User: The target is a DUF4254 domain-containing protein from Gordonia.

Target sequence: MSSSASPGPRDLNGRVVEQGRLARLRSRLRPSAAAGPLTLDERVEVVAGSDDDALASSVALDASSWRAAEEVILRHHVEVPPERRAEAAAVAALDGYESVDDERWGPCPPARDEGLVVLVLARVQLLDAMHLSQERSRMASLGSRHGGFAREWAVLQRPPG

Starting binder: MKEELESMKKELEEMKKDIEIIIENYIELKASGKESNKHKLKRKAKALKSLIKDYMEDKLKYQVAYEEFKKQ

In silico complex, binder last:
């Protein structure tokens, strides 16, 4: 299930990086040292996250066990009216986000606001505080455009070791 | 270096537009005058505070990077 069907590694904007021939050869020669590009179906754990809208991105990452040199799954819980869910997901897909099963990484709490449902969006990327803040802004805007809110974000990575 | 600065500038412009969209939504929600929207207004205000703080921090990073580029 791992990297054989997956695209190559992703950058800070979630874009697939075209690896040079030498880099691909080097990664094949030392596969046990690196697990290869992260995919959405891998075993991961939450290493950072918040449902507190007031918490700044840099503060949240600084307080976390996030590892900056490794790819993450950046997951967002966005609340939208049920009739707007498909449209919101299609817009997010333009930026490389996939709509994933609510239960992919554990239970998904229900929407806070009456009449809304939770849309779970995820993308593999490298991350830093600036790019986390950009994606939080994008998801808050997505929510607002579709009658809802960005509720929560999480950073998931492979377990250490 | 110049490409990184252009990318940062573009990303800052996108964040600003996102914040403006959320502000517009806040204004619309407040203009409706419904008491039931008080909770939603509080949620948006909190989100705006965080996003604006993030934007200002990122803008400062851009300004520092721009000044370093000018010294070359």
């Amino acid at each position: 299930m791992s990297s054989s069907a997956s695209p190559g590694p992703r950058d800070l904007n979630g874009r697939v990086v075209e690896q040079g021939r030498l880099a691909r050869l080097r990664s094949r020669l030392r596969p046990s040292a690196a697990a290869g590009p992260l995919t959405l179906d891998e075993r991961v754990e939450v290493v950072a996250g918040s449902d507190d809208d007031a918490l700044a991105s840099s503060v949240a990452l600084d307080a976390s066990s996030w590892r900056a040199a490794e790819e993450v799954i950046l997951r967002h819980h966005v609340e939208v009216p049920p009739e707007r869910r498909a449209e919101a997901a299609a817009v997010a897909a333009l930026d490389g986000y996939e709509s994933v099963d609510d239960e992919r990484w554990g239970p998904c709490p229900p929407a806070r606001d009456e009449g809304l449902v939770v849309l779970v969006l995820a993308r593999v990327q490298l991350l830093d505080a600036m790019h986390l803040s950009q994606e939080r802004s994008r998801m808050a805007s997505l929510g607002s455009r579709h009658g809802g809110f960005a509720r929560e974000w999480a950073v998931l990575q492979r377990p250490p070791g | 270096m110049k490409e990184e600065l252009e990318s940062m500038k573009k990303e800052l412009e996108e964040m600003k537009k996102d914040i403006e969209i959320i502000i517009e939504n806040y204004i619309e929600l407040k203009a409706s005058g419904k008491e039931s929207n008080k909770h939603k207004l509080k949620r948006k205000a909190k989100a705006l505070k965080s996003l604006i703080k993030d934007y200002m921090e990122d803008k400062l990073k851009y300004q520092v990077a721009y000044e370093e580029f000018k010294k070359q």

All structures and binding outcomes here come from computation, not measurement.

In the binder, K46 grazes target D53 and A54, while S50 hydrogen-bonds to the backbone of target D53 and L55 and rests against A54. Is predicted binding enhanced by K46M+S50F?

Expert: No, it is greatly diminished. M46 finds no lasting contact, and F50 lies against target D53 and A54 without the hydrogen bonds. The ring may suit this loop poorly, though either edit could be responsible.

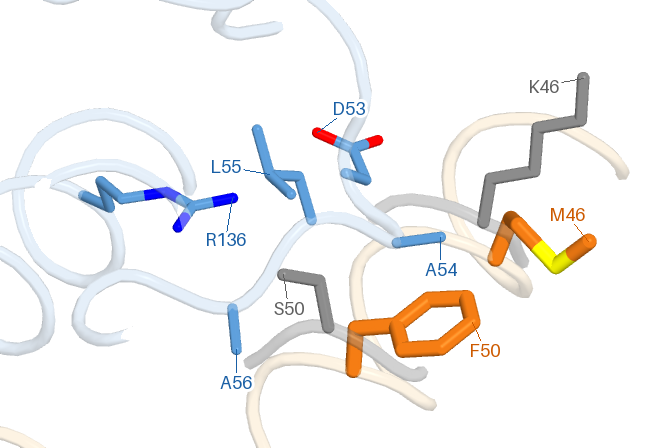
K46M+S50F near target D53, A54 and L55, with old side chains gray, new ones orange and target residues blue. Each close-up shows one of several predicted models, with close polar atoms joined by dashes; some don't hold up in repeat predictions, and the text doesn't count them.

User: Binder E11 hydrogen-bonds to target N13 and touches H131 and Q134; binder I27 has no regular contact. Assume E11F+I27K were introduced. Is binding predicted to drop?

Expert: Yes, sharply. F11 adds target M130 but loses the bond to N13, and K27 stays off the interface. The ring may be unwelcome among polar neighbors, or lysine may disturb the binder's own packing.

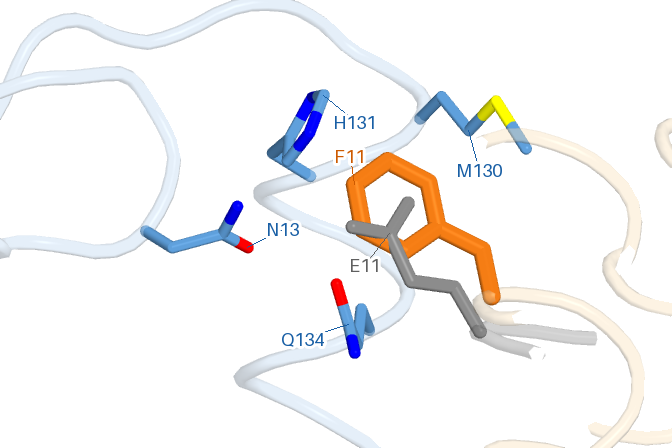
E11F with target N13, M130, H131 and Q134.

User: On the binder's first helix, E14 brushes target R138, and D18 hydrogen-bonds to target S137, S141 and the R138 backbone. Does E14D+D18Y improve the modelled fit?

Expert: No, predicted binding worsens greatly, and the binder has no reliable placement. Tyrosine probably cannot replace a compact carboxylate among those serines, although E14D may contribute.

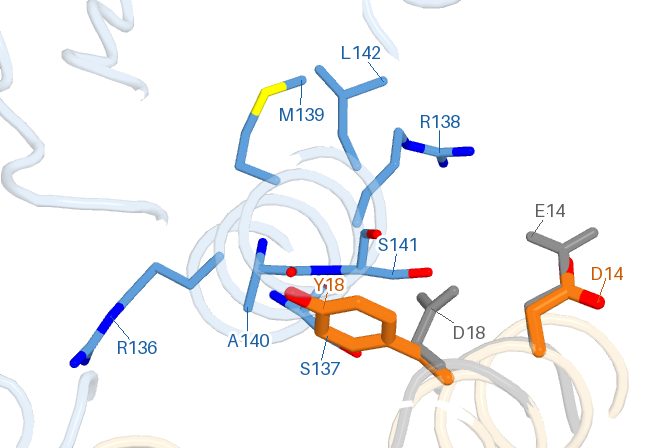
E14D+D18Y overlaid on the starting pose, with target S137, R138 and S141.

User: Binder M8 rests on target M130, and binder K46 skims D53 and A54. Is predicted binding enhanced by M8I+K46Y?

Expert: No, it is diminished. Both new side chains touch what the old ones did, so the contacts offer no clear explanation.

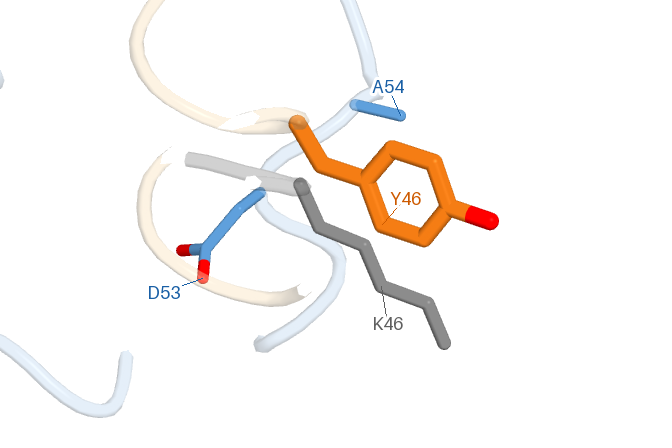
K46Y with target D53 and A54.

User: A47, on the binder's second helix, touches target D53. Assume A47Q were introduced. Is binding predicted to drop?

Expert: No, it's predicted to rise. Q47 keeps target D53 and reaches A140. A longer, neutral polar side chain probably fills spare room without repelling the aspartate. The A47Q design becomes the incumbent.

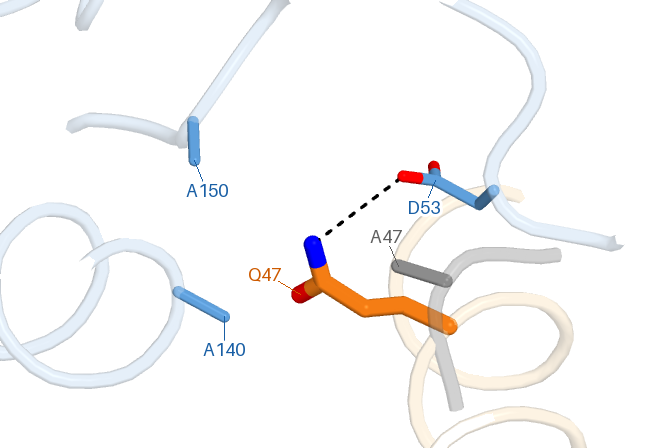
A47Q with target D53, A140 and A150.

User: Binder I22 sits against target A140 and S141. Does I22Q improve the modelled fit?

Expert: No, predicted binding is far worse, and the pose becomes uncertain. This patch of the target helix seems to need a nonpolar partner.

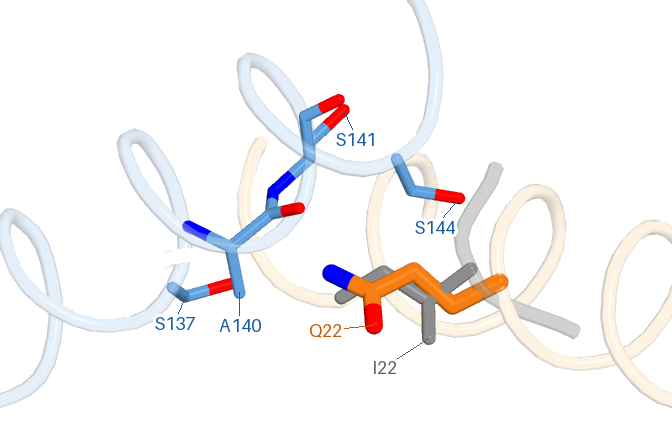
I22Q with target A140 and S141.

User: Binder R43 forms a salt bridge with target D113 and lies against F149. Is predicted binding enhanced by R43E?

Expert: No, it is severely diminished, with no dependable pose. Reversing the charge likely turns attraction to target D113 into repulsion.

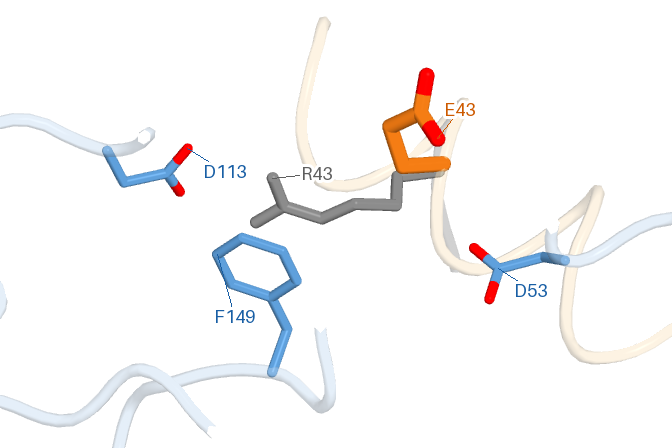
R43E overlaid on the incumbent's pose, with target D53, D113 and F149.

User: Binder L48 has no regular target contact; binder S50 now hydrogen-bonds to the D53 backbone and touches A54. Assume L48V+S50I were introduced. Is binding predicted to drop?

Expert: No, it's predicted to rise. I50 spreads over target D53, A54 and L55, while V48 stays off the interface. Isoleucine may cover this loop better than serine or the bulkier phenylalanine, though V48 could help indirectly. Both edits join A47Q in the incumbent.

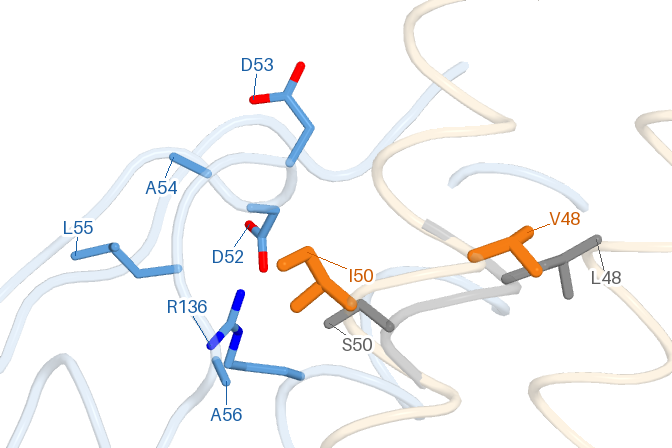
L48V+S50I with target D53, A54 and L55.

User: Binder M15 leans on target S133 and Q134. Does M15Q improve the modelled fit?

Expert: No, predicted binding is about the same, so the incumbent stays. Q15 touches the same pair, suggesting that these polar neighbors accept an amide of similar length.

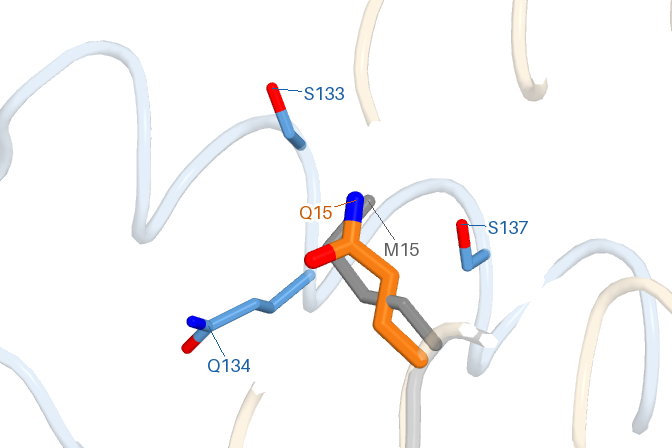
M15Q with target S133, Q134 and S137.

User: Binder L51 nestles against target R136 and S137, and binder K61 grazes A129 and M130. Is predicted binding enhanced by L51W+K61R?

Expert: No, it is greatly diminished, and no trustworthy pose emerges. Tryptophan crowding the target helix seems a likelier cause than the conservative K61R, but the two are not separated.

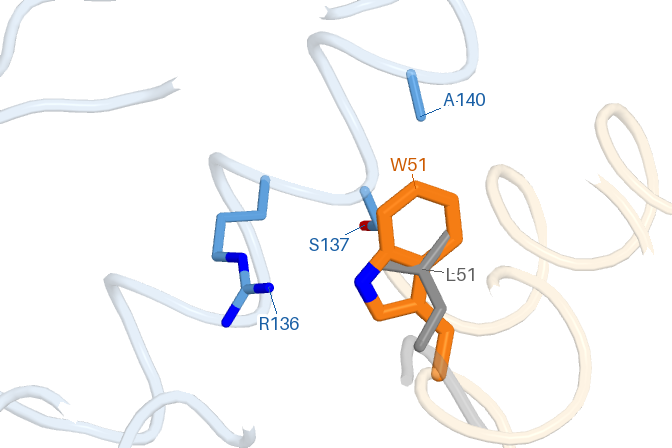
L51W with target R136, S137 and A140.

User: Binder I21 touches target R145. Assume I21N were introduced. Is binding predicted to drop?

Expert: No, it's predicted to stay roughly level. N21 only brushes target S141, and the hydrogen bond to target S144 passes from binder K44 to binder N25. The R145 contact appears dispensable, and the incumbent stands.

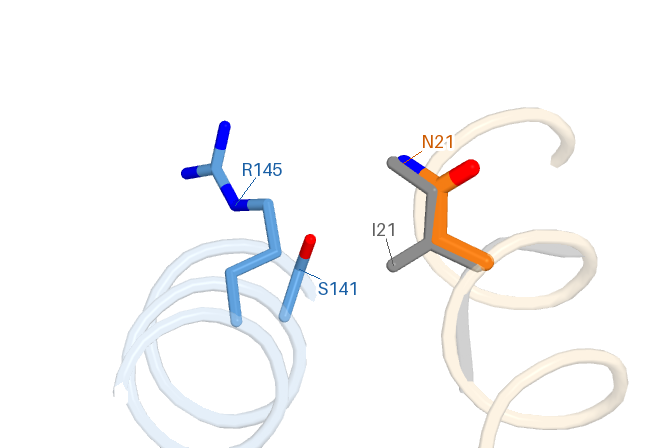
I21N with target S141 and R145.

User: Binder R43 pairs with target D113 and rests on F149, while binder K44 hydrogen-bonds to S144. Does R43S+K44N improve the modelled fit?

Expert: No, predicted binding worsens greatly. S43 keeps only target F149, N44 has no lasting partner, and binder Q47 leaves target D52 and D53. The shorter, neutral residues probably cannot span the gap, and the lost salt bridge is a likely cost.

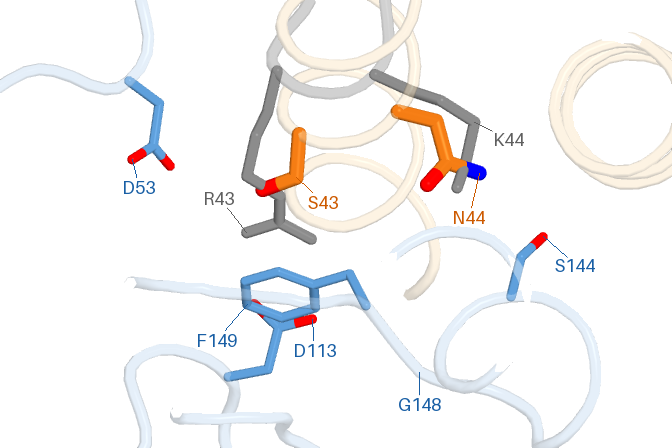
R43S+K44N with target D113, S144 and F149.

User: Binder D58 touches target M130 and hydrogen-bonds to S133. Is predicted binding enhanced by D58Y?

Expert: No, it is diminished. Y58 keeps target M130 without the hydrogen bond, and binder M8 loses its own contact with M130. The ring may be too bulky for this shared spot.

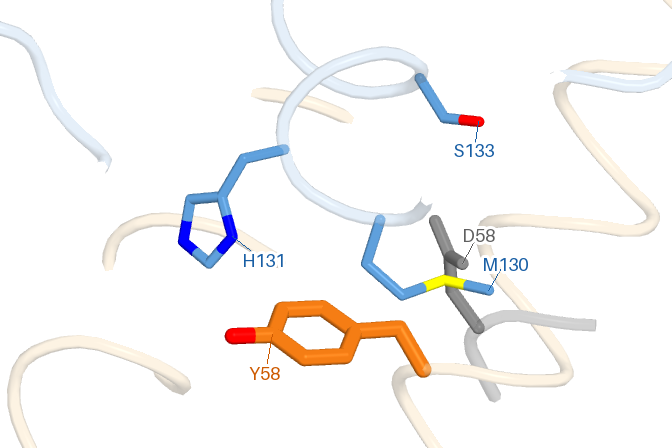
D58Y with target M130, H131 and S133.

User: Binder E57 hydrogen-bonds to target S58. Assume E57D were introduced. Is binding predicted to drop?

Expert: No, it's predicted to hold about steady. The shorter D57 hardly reaches target S58, so that bond seems to add little. The incumbent is kept.

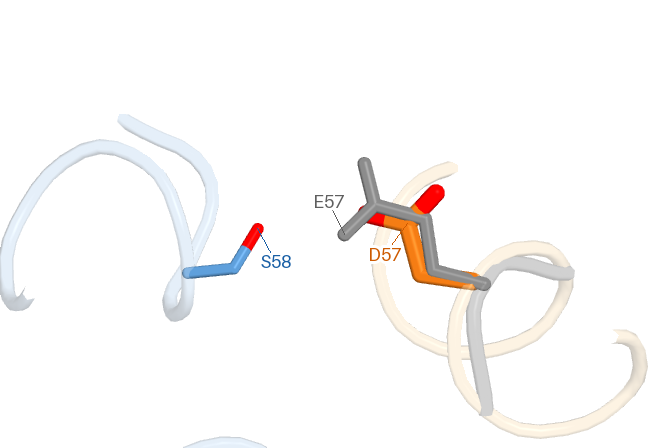
E57D with target S58.

User: Binder E14 skims target R138, and binder M15 touches S133 and Q134. Does E14K+M15E improve the modelled fit?

Expert: No, predicted binding is essentially unchanged, and neither edit is kept. K14 brings a like charge near target R138, and E15 retains only S133. Solvent exposure may soften both changes.

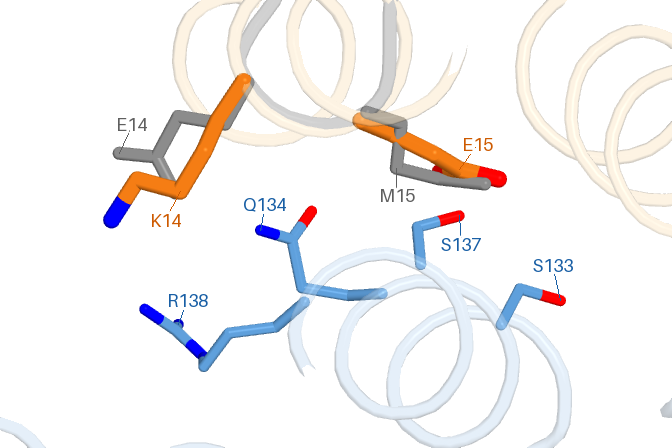
E14K+M15E with target S133, Q134 and R138.

User: Binder R43 engages target D113 and F149, and binder Q47 now lies against D52 and D53. Is predicted binding enhanced by R43E+Q47E?

Expert: No, it is greatly diminished, leaving the pose unresolved. Both glutamates would face target aspartates, probably with repulsion. R43E alone already causes a large predicted loss, so the effect of Q47E is unknown.

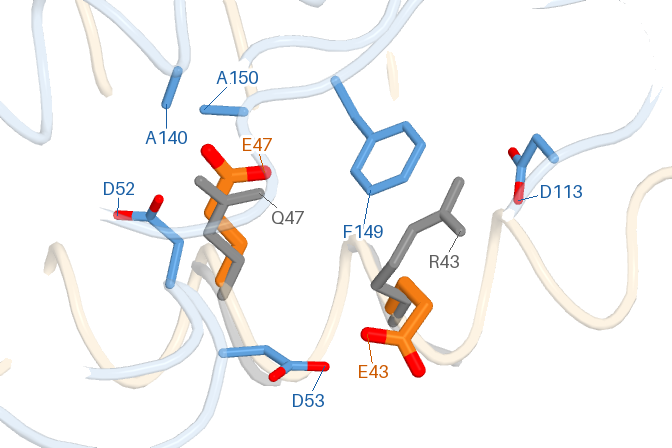
R43E+Q47E overlaid on the incumbent's pose, with target D52, D53 and D113.

User: Binder L51 sits against target R136 and S137. Assume L51M were introduced. Is binding predicted to drop?

Expert: Yes, steeply. M51 keeps target S137 but trades R136 for A140, and binder I22, H39 and K46 each lose a contact. With the tryptophan design also faring badly, the site seems to need leucine's branched shape as well as its hydrophobicity.

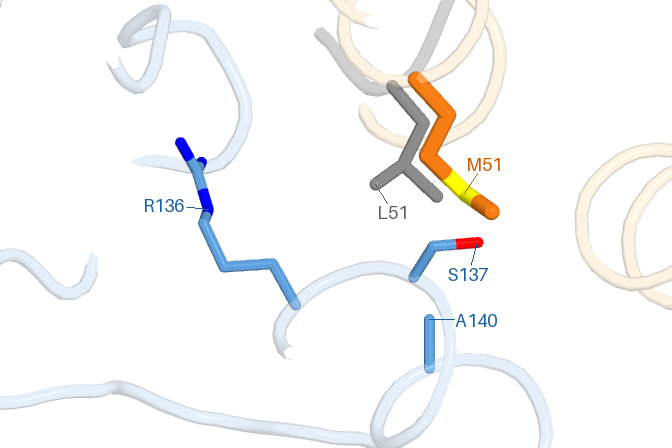
L51M with target R136, S137 and A140.

User: Binder E11 now touches only target Q134, and binder K61 brushes A129 and M130. Does E11K+K61E improve the modelled fit?

Expert: No, predicted binding is much the same, and the incumbent remains. K11 hydrogen-bonds to target N13 and touches H131 and Q134, while E61 rests on M130. These positions seem to accept long polar residues of either charge, unless the two effects cancel.

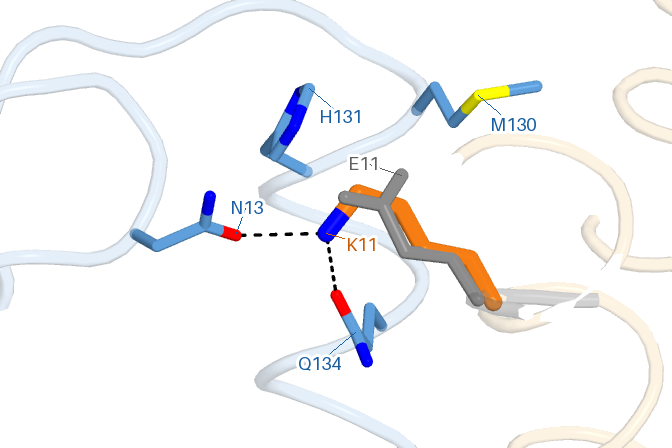
E11K with target N13, H131 and Q134.

User: Binder D58 rests on target M130 and hydrogen-bonds to S133. Is predicted binding enhanced by D58E?

Expert: No, it is essentially unaltered, so the edit is not kept. E58 holds on to target M130 but loses the bond to S133. That bond therefore looks optional, and the predicted loss with tyrosine more likely reflects its bulk or missing charge.

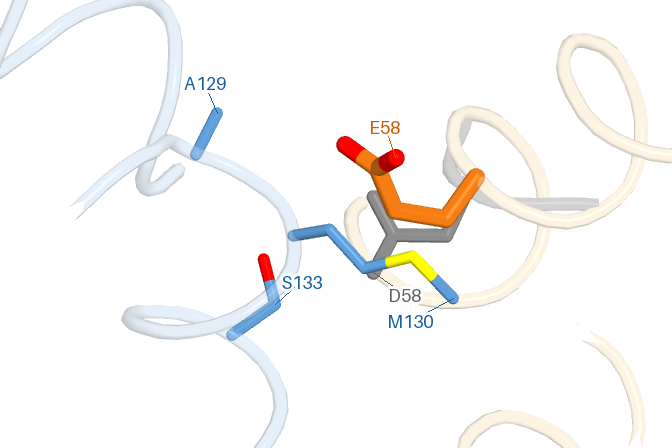
D58E with target A129, M130 and S133.

User: Which design is best overall, and what does this target want from a binder?

Expert: The best is A47Q+L48V+S50I, with a confidently modelled interface and predicted binding far better than at the start.

Final binder: MKEELESMKKELEEMKKDIEIIIENYIELKASGKESNKHKLKRKAKQVKILIKDYMEDKLKYQVAYEEFKKQ

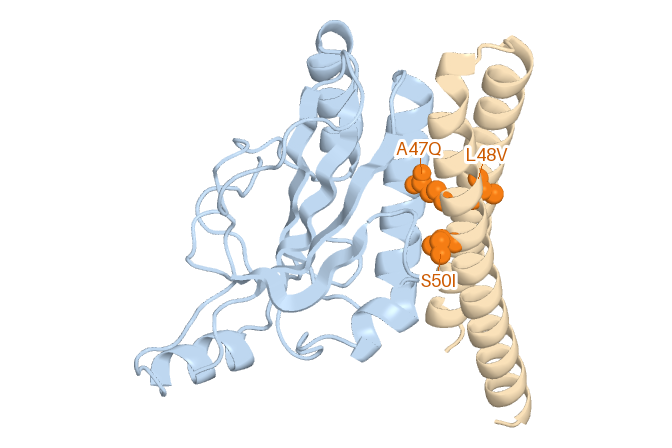
The final complex, with the target pale blue, the binder pale orange and the changed side chains as orange spheres.

The predictions favor two binder helices lying against the target helix from M130 to R145 and the loop from D52 to A56. They prefer branched nonpolar residues at binder I22, against target A140 and S141, and at L51, against R136 and S137. Along the loop, they favor neutral, polar Q47 and aliphatic I50, the latter seen only together with V48.

They also favor a long positive side chain at binder 43, facing target D113, and probably a small acid at 18, among the target serines. Binder D54 pairs with target R136 and hydrogen-bonds to S57, but its importance is untested.

Binder positions 11, 14, 15, 21, 57 and 61 tolerate the polar replacements in at least one design, and 58 accepts either acid. The predictions disfavor an acid at 43, glutamine at 22, methionine at 51, and shortening 43 and 44 together. Every design that adds an aromatic ring also loses predicted binding, although only D58Y isolates that change.